Client: My target is a DUF4825 domain-containing protein from Streptococcus, possibly just one domain of it.

Target sequence: MKHQFKRIILMIFPTTIFLFACQPAKNEMDSLEQYRTEYIGDNNNVVKIASLQDYPAGYTYDHIEIRSDEEPYELIIYLKVTEMPDSDYLDLEQNSNSIFDLIANLGKVTFINEETQKEIVSYNKE

Starting minibinder, 69 residues: PPAGWEVKLDSKDPANGRYVFRVVRKGEPPSPSQPSITVNIDEQGLRTYRFDGDANLNDYKDAIRQQLQ

Here is the predicted structure of the unmutated complex.
């Protein structure tokens, strides 16, 4: 029988930080502002910007790649897709707008399904 | 690049367009424990950069491009 599932859950929740629960409300823009950068080549900040996005349910950040030899500079974000979203509900546009705002020289964002290696969607900076 | 540091090519796989550079102190050989920047060049010649460890692309990109020319 697989009782290991319950033991794993118990080991993850020993007491959690709810002493810090309900931190003052922060919006996605405020919490990421500390990582704002002028350059896509600042990859430690860029990873924070990409990984700490509030992605729609069913997407989980995996890793990035960068294309920055020639404009438009492109950030490639690989996401694990843990459930199939509605075909009409691919709302990564808000995430892309946040990313374009926070990375000044970025010209293109592409989201790729990490398991299939197929493009989910791409956005060009207007 | 920062003073005293350089990138060295650690491995190459030209058939798959993959080149791994290590961030090393000058004079040191590359090793797997060092930060890396991996360059992948596709069939159209487009380059992508991937990172492991504390390897800042802005610090080393020009040196990498010079070594790959």
């Amino acid at each position: 029988m697989k009782h290991q599932f319950k033991r794993i859950i118990l080991m993850i929740f020993p007491t959690t930080i709810f002493l810090f629960a309900c931190q003052p409300a922060k919006n996605e823009m405020d919490s990421l502002e500390q990582y704002r950068t002028e350059y896509i080549g600042d990859n430690n900040n860029v990873v924070k910007i990409a990984s700490l996005q509030d992605y729609p349910a069913g997407y989980t950040y995996d890793h990035i790649e960068i294309r920055s030899d020639e404009e438009p500079y492109e950030l490639i974000i690989y996401l694990k897709v843990t459930e199939m979203p509605d075909s009409d509900y691919l709302d990564l546009e808000q995430n892309s707008n946040s990313i374009f705002d926070l990375i000044a020289n970025l010209g293109k964002v592409t989201f790729i399904n990490e398991e299939t290696q197929k493009e989910i969607v791409s956005y060009n900076k207007e | 690049p920062p003073a005293g540091w350089e990138v060295k090519l650690d491995s190459k796989d030209p058939a798959n367009g993959r080149y791994v550079f290590r961030v090393v102190r000058k004079g040191e050989p590359p090793s797997p424990s060092q930060p890396s920047i991996t360059v992948n060049i596709d069939e159209q010649g487009l380059r992508t950069y991937r990172f492991d460890g504390d390897a800042n692309l802005n610090d080393y990109k020009d040196a990498i491009r010079q070594q790959l020319q």

What is the site like?

Consultant: It combines a target strand, His63 to Arg67, the following loop with Ser68 and Asp69, and a patch where loop residues Gly41 and Asp42 lead into helical Asn43 and Asn44. The binder meets it mainly with its fourth strand, its helix and the loop between them. All structures and binding effects here are computed, and none is measured.

Client: What does Lys61Gln do in the binder's helix?

Consultant: It is computed to be strongly favorable. Lys61 forms a salt bridge with target Asp69 and hydrogen bonds to target Ser68. Glutamine keeps the Ser68 bonds and trades the salt bridge and packing at Asp69 for a hydrogen bond, while binder Thr48 gains contacts with target Glu65 and Arg67. A shorter, neutral side chain may seat the binder better. This candidate becomes the template, the best design so far, on which further substitutions are made.

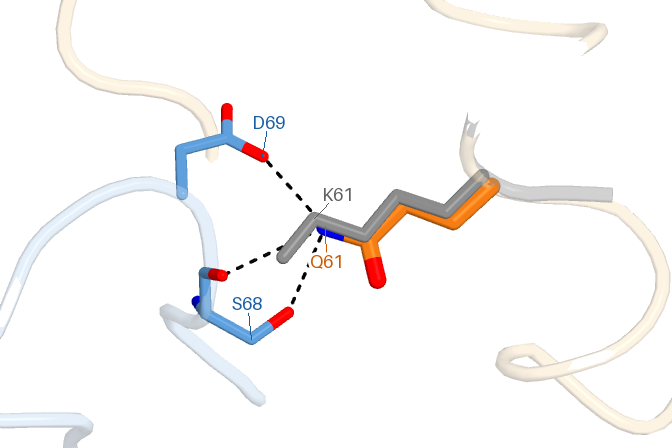
Lys61Gln beside target Ser68 and Asp69, with the old side chain gray, the new one orange and target residues blue. Only one of the repeated predictions is pictured each time, with dashes for its possible hydrogen bonds; some don't hold up in repeat predictions, and the text doesn't count them.

Client: And Phe51Val, in the fourth strand?

Consultant: That is computed to be favorable, so Val51 joins the template. Phenylalanine rests against target Asn43 and Ile66, whereas valine reaches only Asn43. Next door, binder Arg50 shifts from target Glu65 to His63. Valine's preference for strands may outweigh the lost packing.

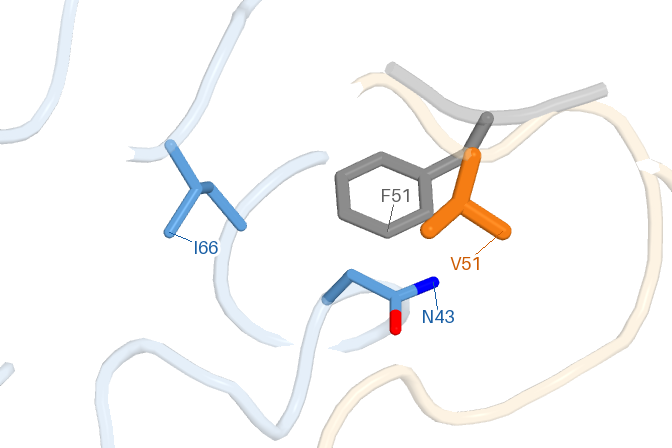
Phe51Val with target Asn43 and Ile66.

Client: How about Tyr49Met + Val51Ala on that strand?

Consultant: The pair is computed to be strongly unfavorable. In the template, Tyr49 pairs its backbone with target Ile66 and both packs against and hydrogen bonds to target Asp69, while Val51 touches target Asn43. The candidate cannot be placed reliably. Losing the tyrosine's ring and hydroxyl, shrinking the valine, or both could be responsible.

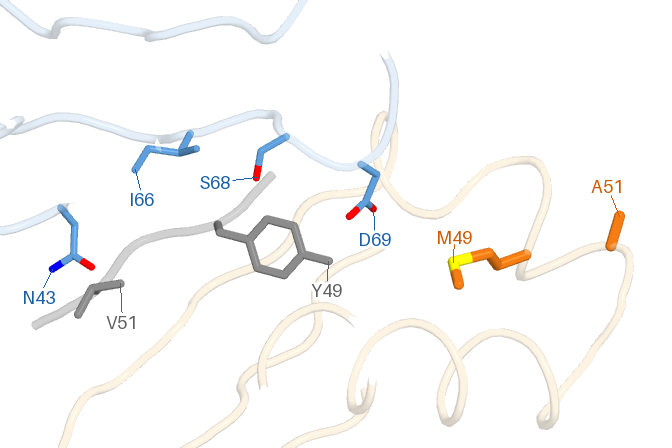
Tyr49Met + Val51Ala overlaid on the template's pose, with target Asn43, Ile66, Ser68 and Asp69.

Client: What happens with Leu57Tyr in the helix?

Consultant: It is computed to be highly unfavorable. Leu57 nestles against target Gly41 and Ile66, and its backbone hydrogen bonds to target Gly41 and Asn43. Tyrosine retains only the Asn43 bond, and contacts along the binder's strand rearrange, with Tyr49 losing its bond to target Asp69. The ring is probably too bulky for this space.

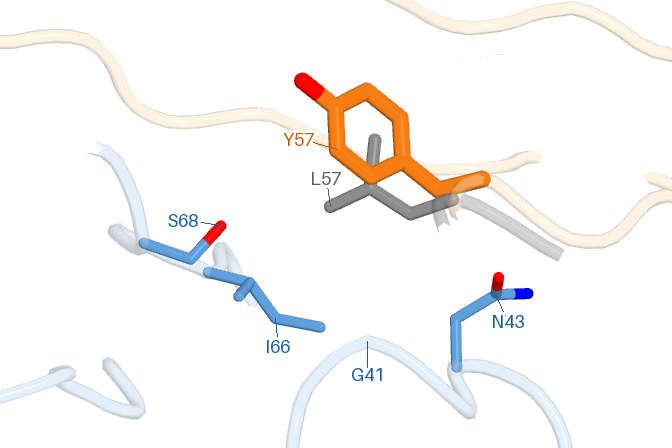
Leu57Tyr among target Gly41, Asn43, Ile66 and Ser68.

Client: What about Tyr49Gln + Gly53Lys, in the strand and the following loop?

Consultant: Together they are computed to be strongly unfavorable. The binder sits differently, and neither new residue holds a lasting contact. Tyr49's links to target Ile66 and Asp69 are gone, as is Gly53's faint touch on target Asn44. The strand may need the aromatic ring, or the loop may need glycine's flexibility, but this candidate cannot separate the two.

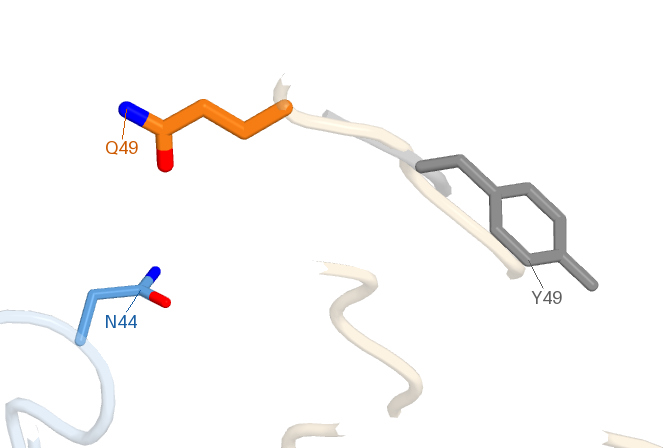
Tyr49Gln with target Asn44, the old binder superimposed on the new pose.

Client: How does Leu57Ser fare?

Consultant: Serine is computed to be very unfavorable, and no dependable bound arrangement emerges. A small polar side chain presumably cannot replace leucine's hydrophobic packing against target Gly41 and Ile66.

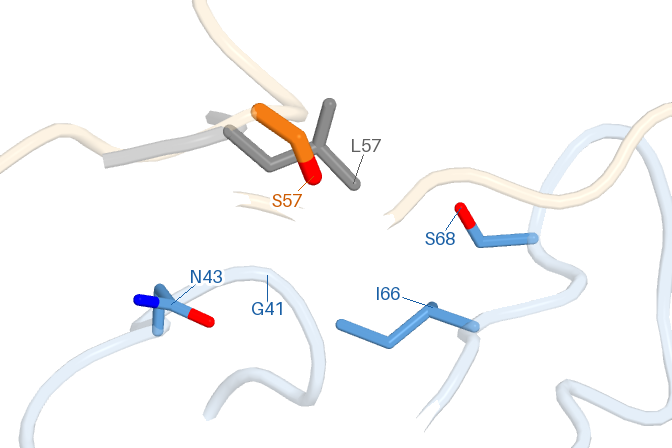
Leu57Ser with target Gly41, Asn43, Ile66 and Ser68.

Client: And Val51Gln?

Consultant: This substitution is computed to be strongly unfavorable. Valine lies against target Asn43, but with glutamine the binder's placement is uncertain. Since both valine and phenylalanine are accommodated, the position seems to need nonpolar packing, even though its partner is a polar residue.

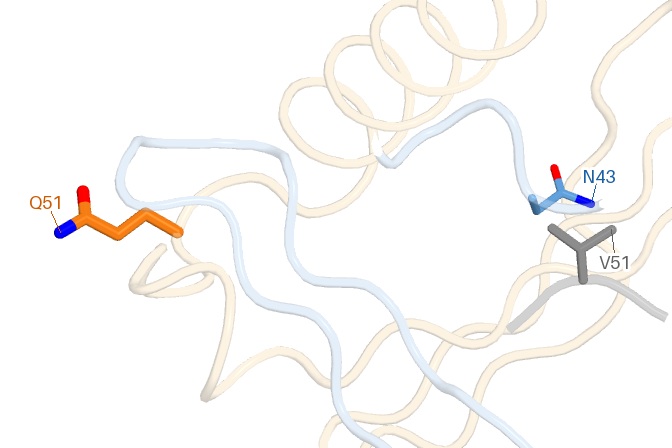
Val51Gln overlaid on the template's pose, beside target Asn43.

Client: What does Asp54Leu do in the loop?

Consultant: It is computed to be unfavorable. Aspartate hydrogen bonds to target Asn44, which leucine, having no polar side-chain atoms, only grazes. Binder Arg50 gains a hydrogen bond to target His63, but that apparently does not compensate.

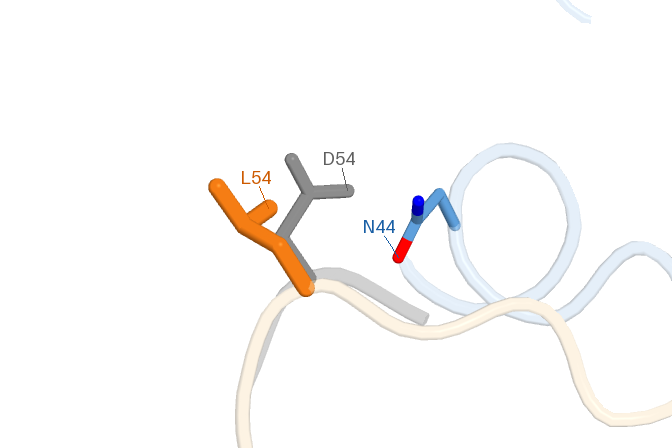
Asp54Leu next to target Asn44.

Client: And Leu46Gln + Gln61Ala, in the strand and helix?

Consultant: That combination is computed to be unfavorable. Position 46 exchanges packing against target Arg67 for a hydrogen bond to target Glu70. Alanine cannot make Gln61's bonds to target Ser68 and Asp69, and binder Asp54 also loses its bond to target Asn44. Either substitution could account for the decline.

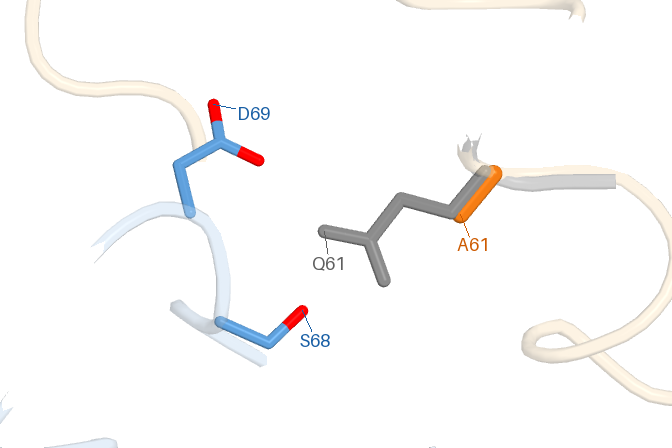
Gln61Ala with target Ser68 and Asp69.

Client: Does Leu57Ile make a difference?

Consultant: Yes, it is computed to be strongly unfavorable. Isoleucine keeps leucine's backbone bonds and its packing against target Gly41 and Ile66, and even adds packing against target Asn43, so the contacts do not explain the result. One possibility is that branching close to the backbone suits this helix poorly.

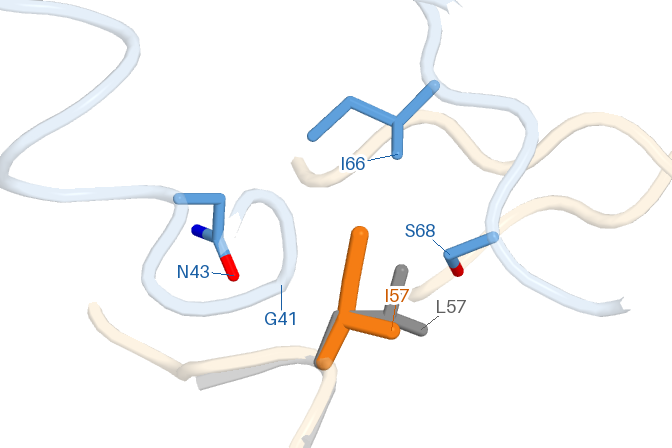
Leu57Ile among target Gly41, Asn43, Ile66 and Ser68.

Client: What about Asn56Tyr in the loop?

Consultant: Tyrosine there is computed to be highly unfavorable. Asn56 only skims target Gly41 through Asn44, and tyrosine skims the same stretch minus Asn44. The clearer changes are nearby: binder Asp54 loses its bond to target Asn44, and binder Leu57 loses its backbone bond to target Gly41. The large ring may displace the loop.

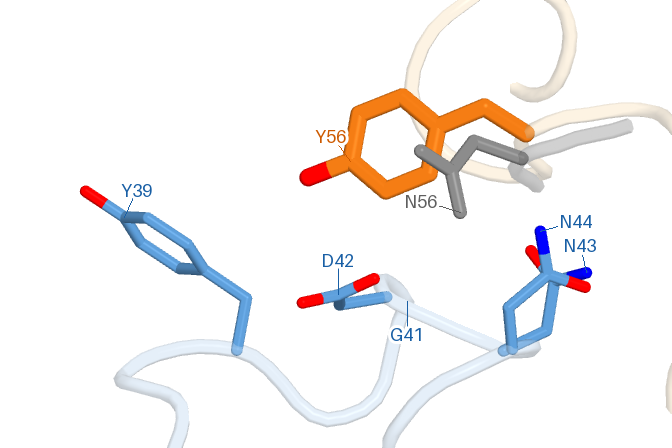
Asn56Tyr near target Tyr39, Gly41, Asp42, Asn43 and Asn44.

Client: How does Leu46Val compare with the template?

Consultant: It is computed to be unfavorable. Both side chains lean on target Arg67, so the contacts offer no clear cause. The longer leucine may cover the arginine's hydrocarbon stem better.

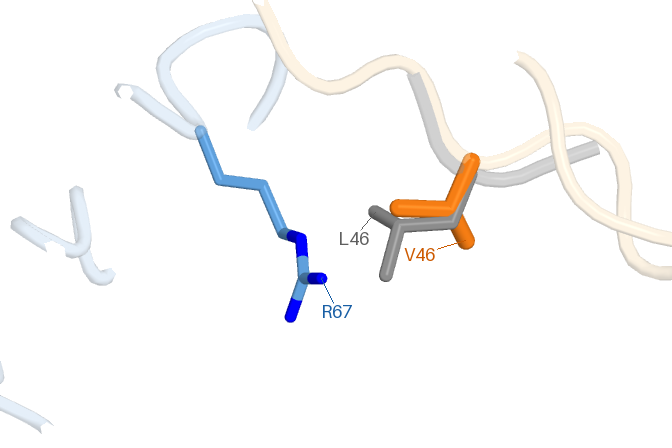
Leu46Val beside target Arg67.

Client: And Leu46Ile + Leu57Glu?

Consultant: This candidate is computed to be strongly unfavorable and has no trustworthy placement. In the template, Leu46 meets target Arg67, and Leu57 meets target Gly41 and Ile66. Putting a charge into the latter contact is a plausible cause, given the other results at 57, though Leu46Ile may contribute.

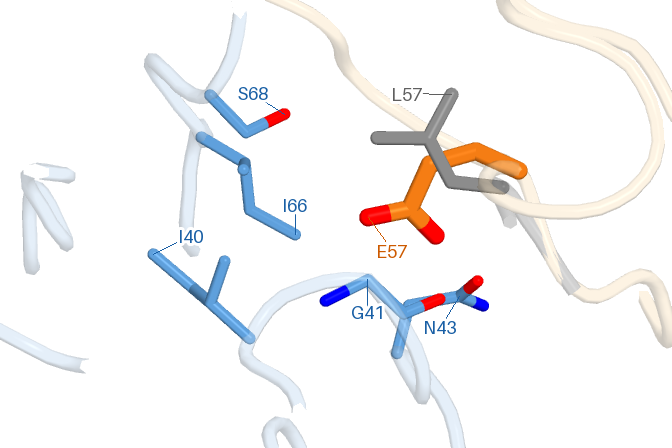
Leu57Glu overlaid on the template's pose, with target Ile40, Gly41, Asn43, Ile66 and Ser68.

Client: What does Arg50Pro do in the strand?

Consultant: Proline is computed to be very unfavorable. Arg50 lies against target His63, whereas proline finds no consistent partner and the binder adopts another pose. Proline lacks a backbone NH and may distort the strand right beside binder Tyr49's pairing with target Ile66. Losing the arginine itself may also matter.

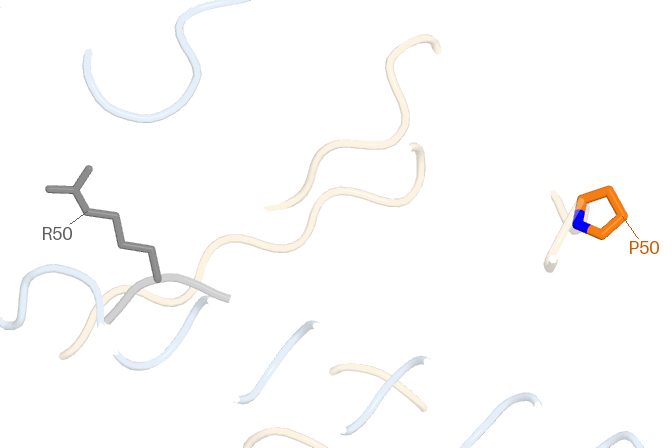
Arg50Pro, with the old binder superimposed on the new pose and no target residue near enough to draw.

Client: What about Arg47Lys + Asn58Lys, in the strand and helix?

Consultant: The pair is computed to be favorable, and both enter the template. Lys47 still packs against target Asp69 but lacks arginine's salt bridge. Lys58 keeps the backbone bond and packing with target Gly41 and adds packing against target Asp42, whose negative charge may suit it. Binder Asn56 now also rests on that aspartate and hydrogen bonds to the backbone of target Asn43 and Asn44. A better seated loop could explain the gain, but neither substitution can be credited alone.

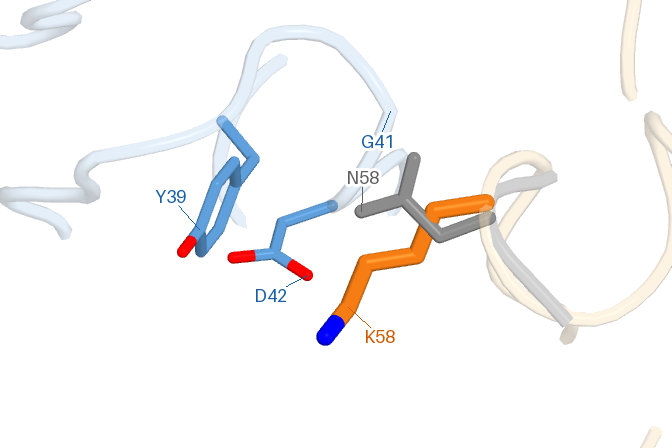
Asn58Lys with target Tyr39, Gly41 and Asp42.

Client: How does Arg50Asn fare on that template?

Consultant: It is computed to be strongly unfavorable. Here Arg50 both packs against and hydrogen bonds to target His63, while the asparagine candidate has no reliable pose. Asparagine may be too short to do the same job, and it is generally less suited to strands.

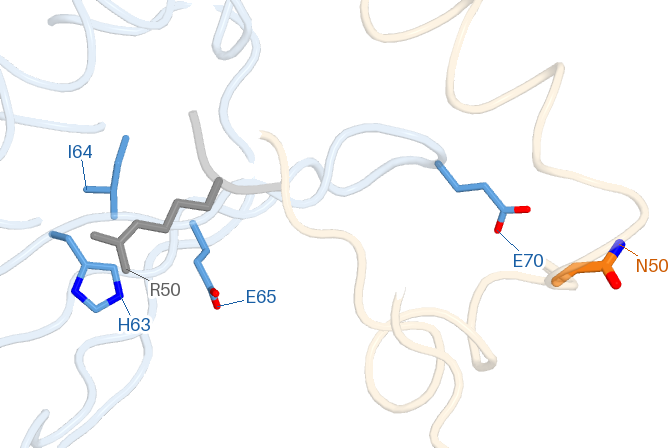
Arg50Asn overlaid on the template's pose, with target His63, Ile64, Glu65 and Glu70.

Client: And Val51Phe + Arg65Tyr, in the strand and helix?

Consultant: These are computed to be unfavorable together. Phe51 reaches target Ile66 again, but binder Leu57 loses its own packing there. Tyr65 gives up arginine's salt bridge to target Asp69 with no stable contact in return, and binder Tyr49 and Gln61 lose some of their contacts with that target loop. The earlier comparison at 51 suggests phenylalanine bears part of the cost, while the share due to Arg65Tyr is unknown.

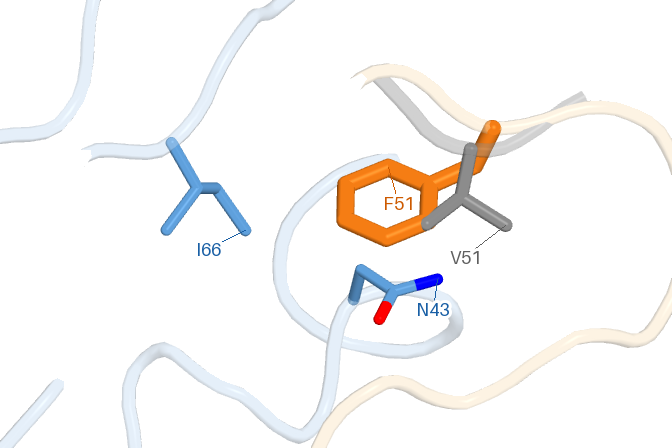
Val51Phe with target Asn43 and Ile66.

Client: Which candidate is best overall?

Consultant: The one carrying Arg47Lys + Phe51Val + Asn58Lys + Lys61Gln. Relative to the start it is computed to be strongly favorable, and its interface is predicted with confidence.

Its sequence: PPAGWEVKLDSKDPANGRYVFRVVRKGEPPSPSQPSITVNIDEQGLKTYRVDGDANLKDYQDAIRQQLQ

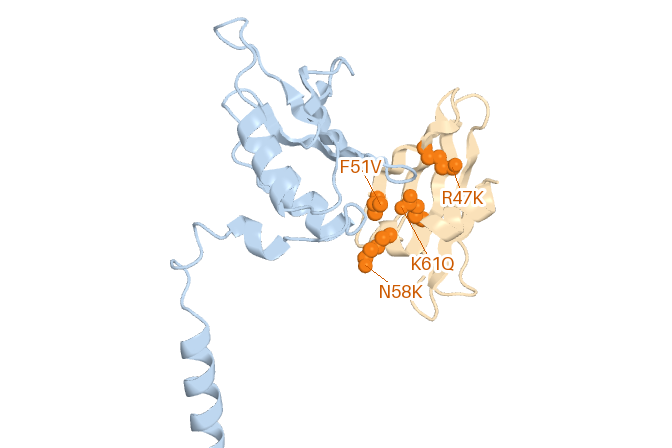
The whole final complex, with the target pale blue, the binder pale orange and side chains that differ from the start as orange spheres.

Client: So what does this target want from a binder?

Consultant: The predictions favor a binder strand that pairs with the backbone of target Ile66. Along it, they prefer leucine at 46 against target Arg67, tyrosine at 49 against target Asp69, arginine at 50 against target His63, and a compact nonpolar valine at 51 against target Asn43. The case for tyrosine rests on its contacts and on paired substitutions only.

In the binder's helix, they favor leucine specifically at 57, against target Gly41 and Ile66, and a neutral, hydrogen-bonding glutamine at 61 for target Ser68 and Asp69, with Arg65 retained as a salt-bridge partner. Lysines at 47 and 58 are favored as a pair. The binder's loop does best with small polar Asn56 and Asp54 facing target Asp42 through Asn44.

The predictions argue against proline or asparagine at 50, glutamine at 51, the shorter valine at 46, large hydrophobic side chains at 54 or 56, and every replacement tried for Leu57, even its isomer isoleucine.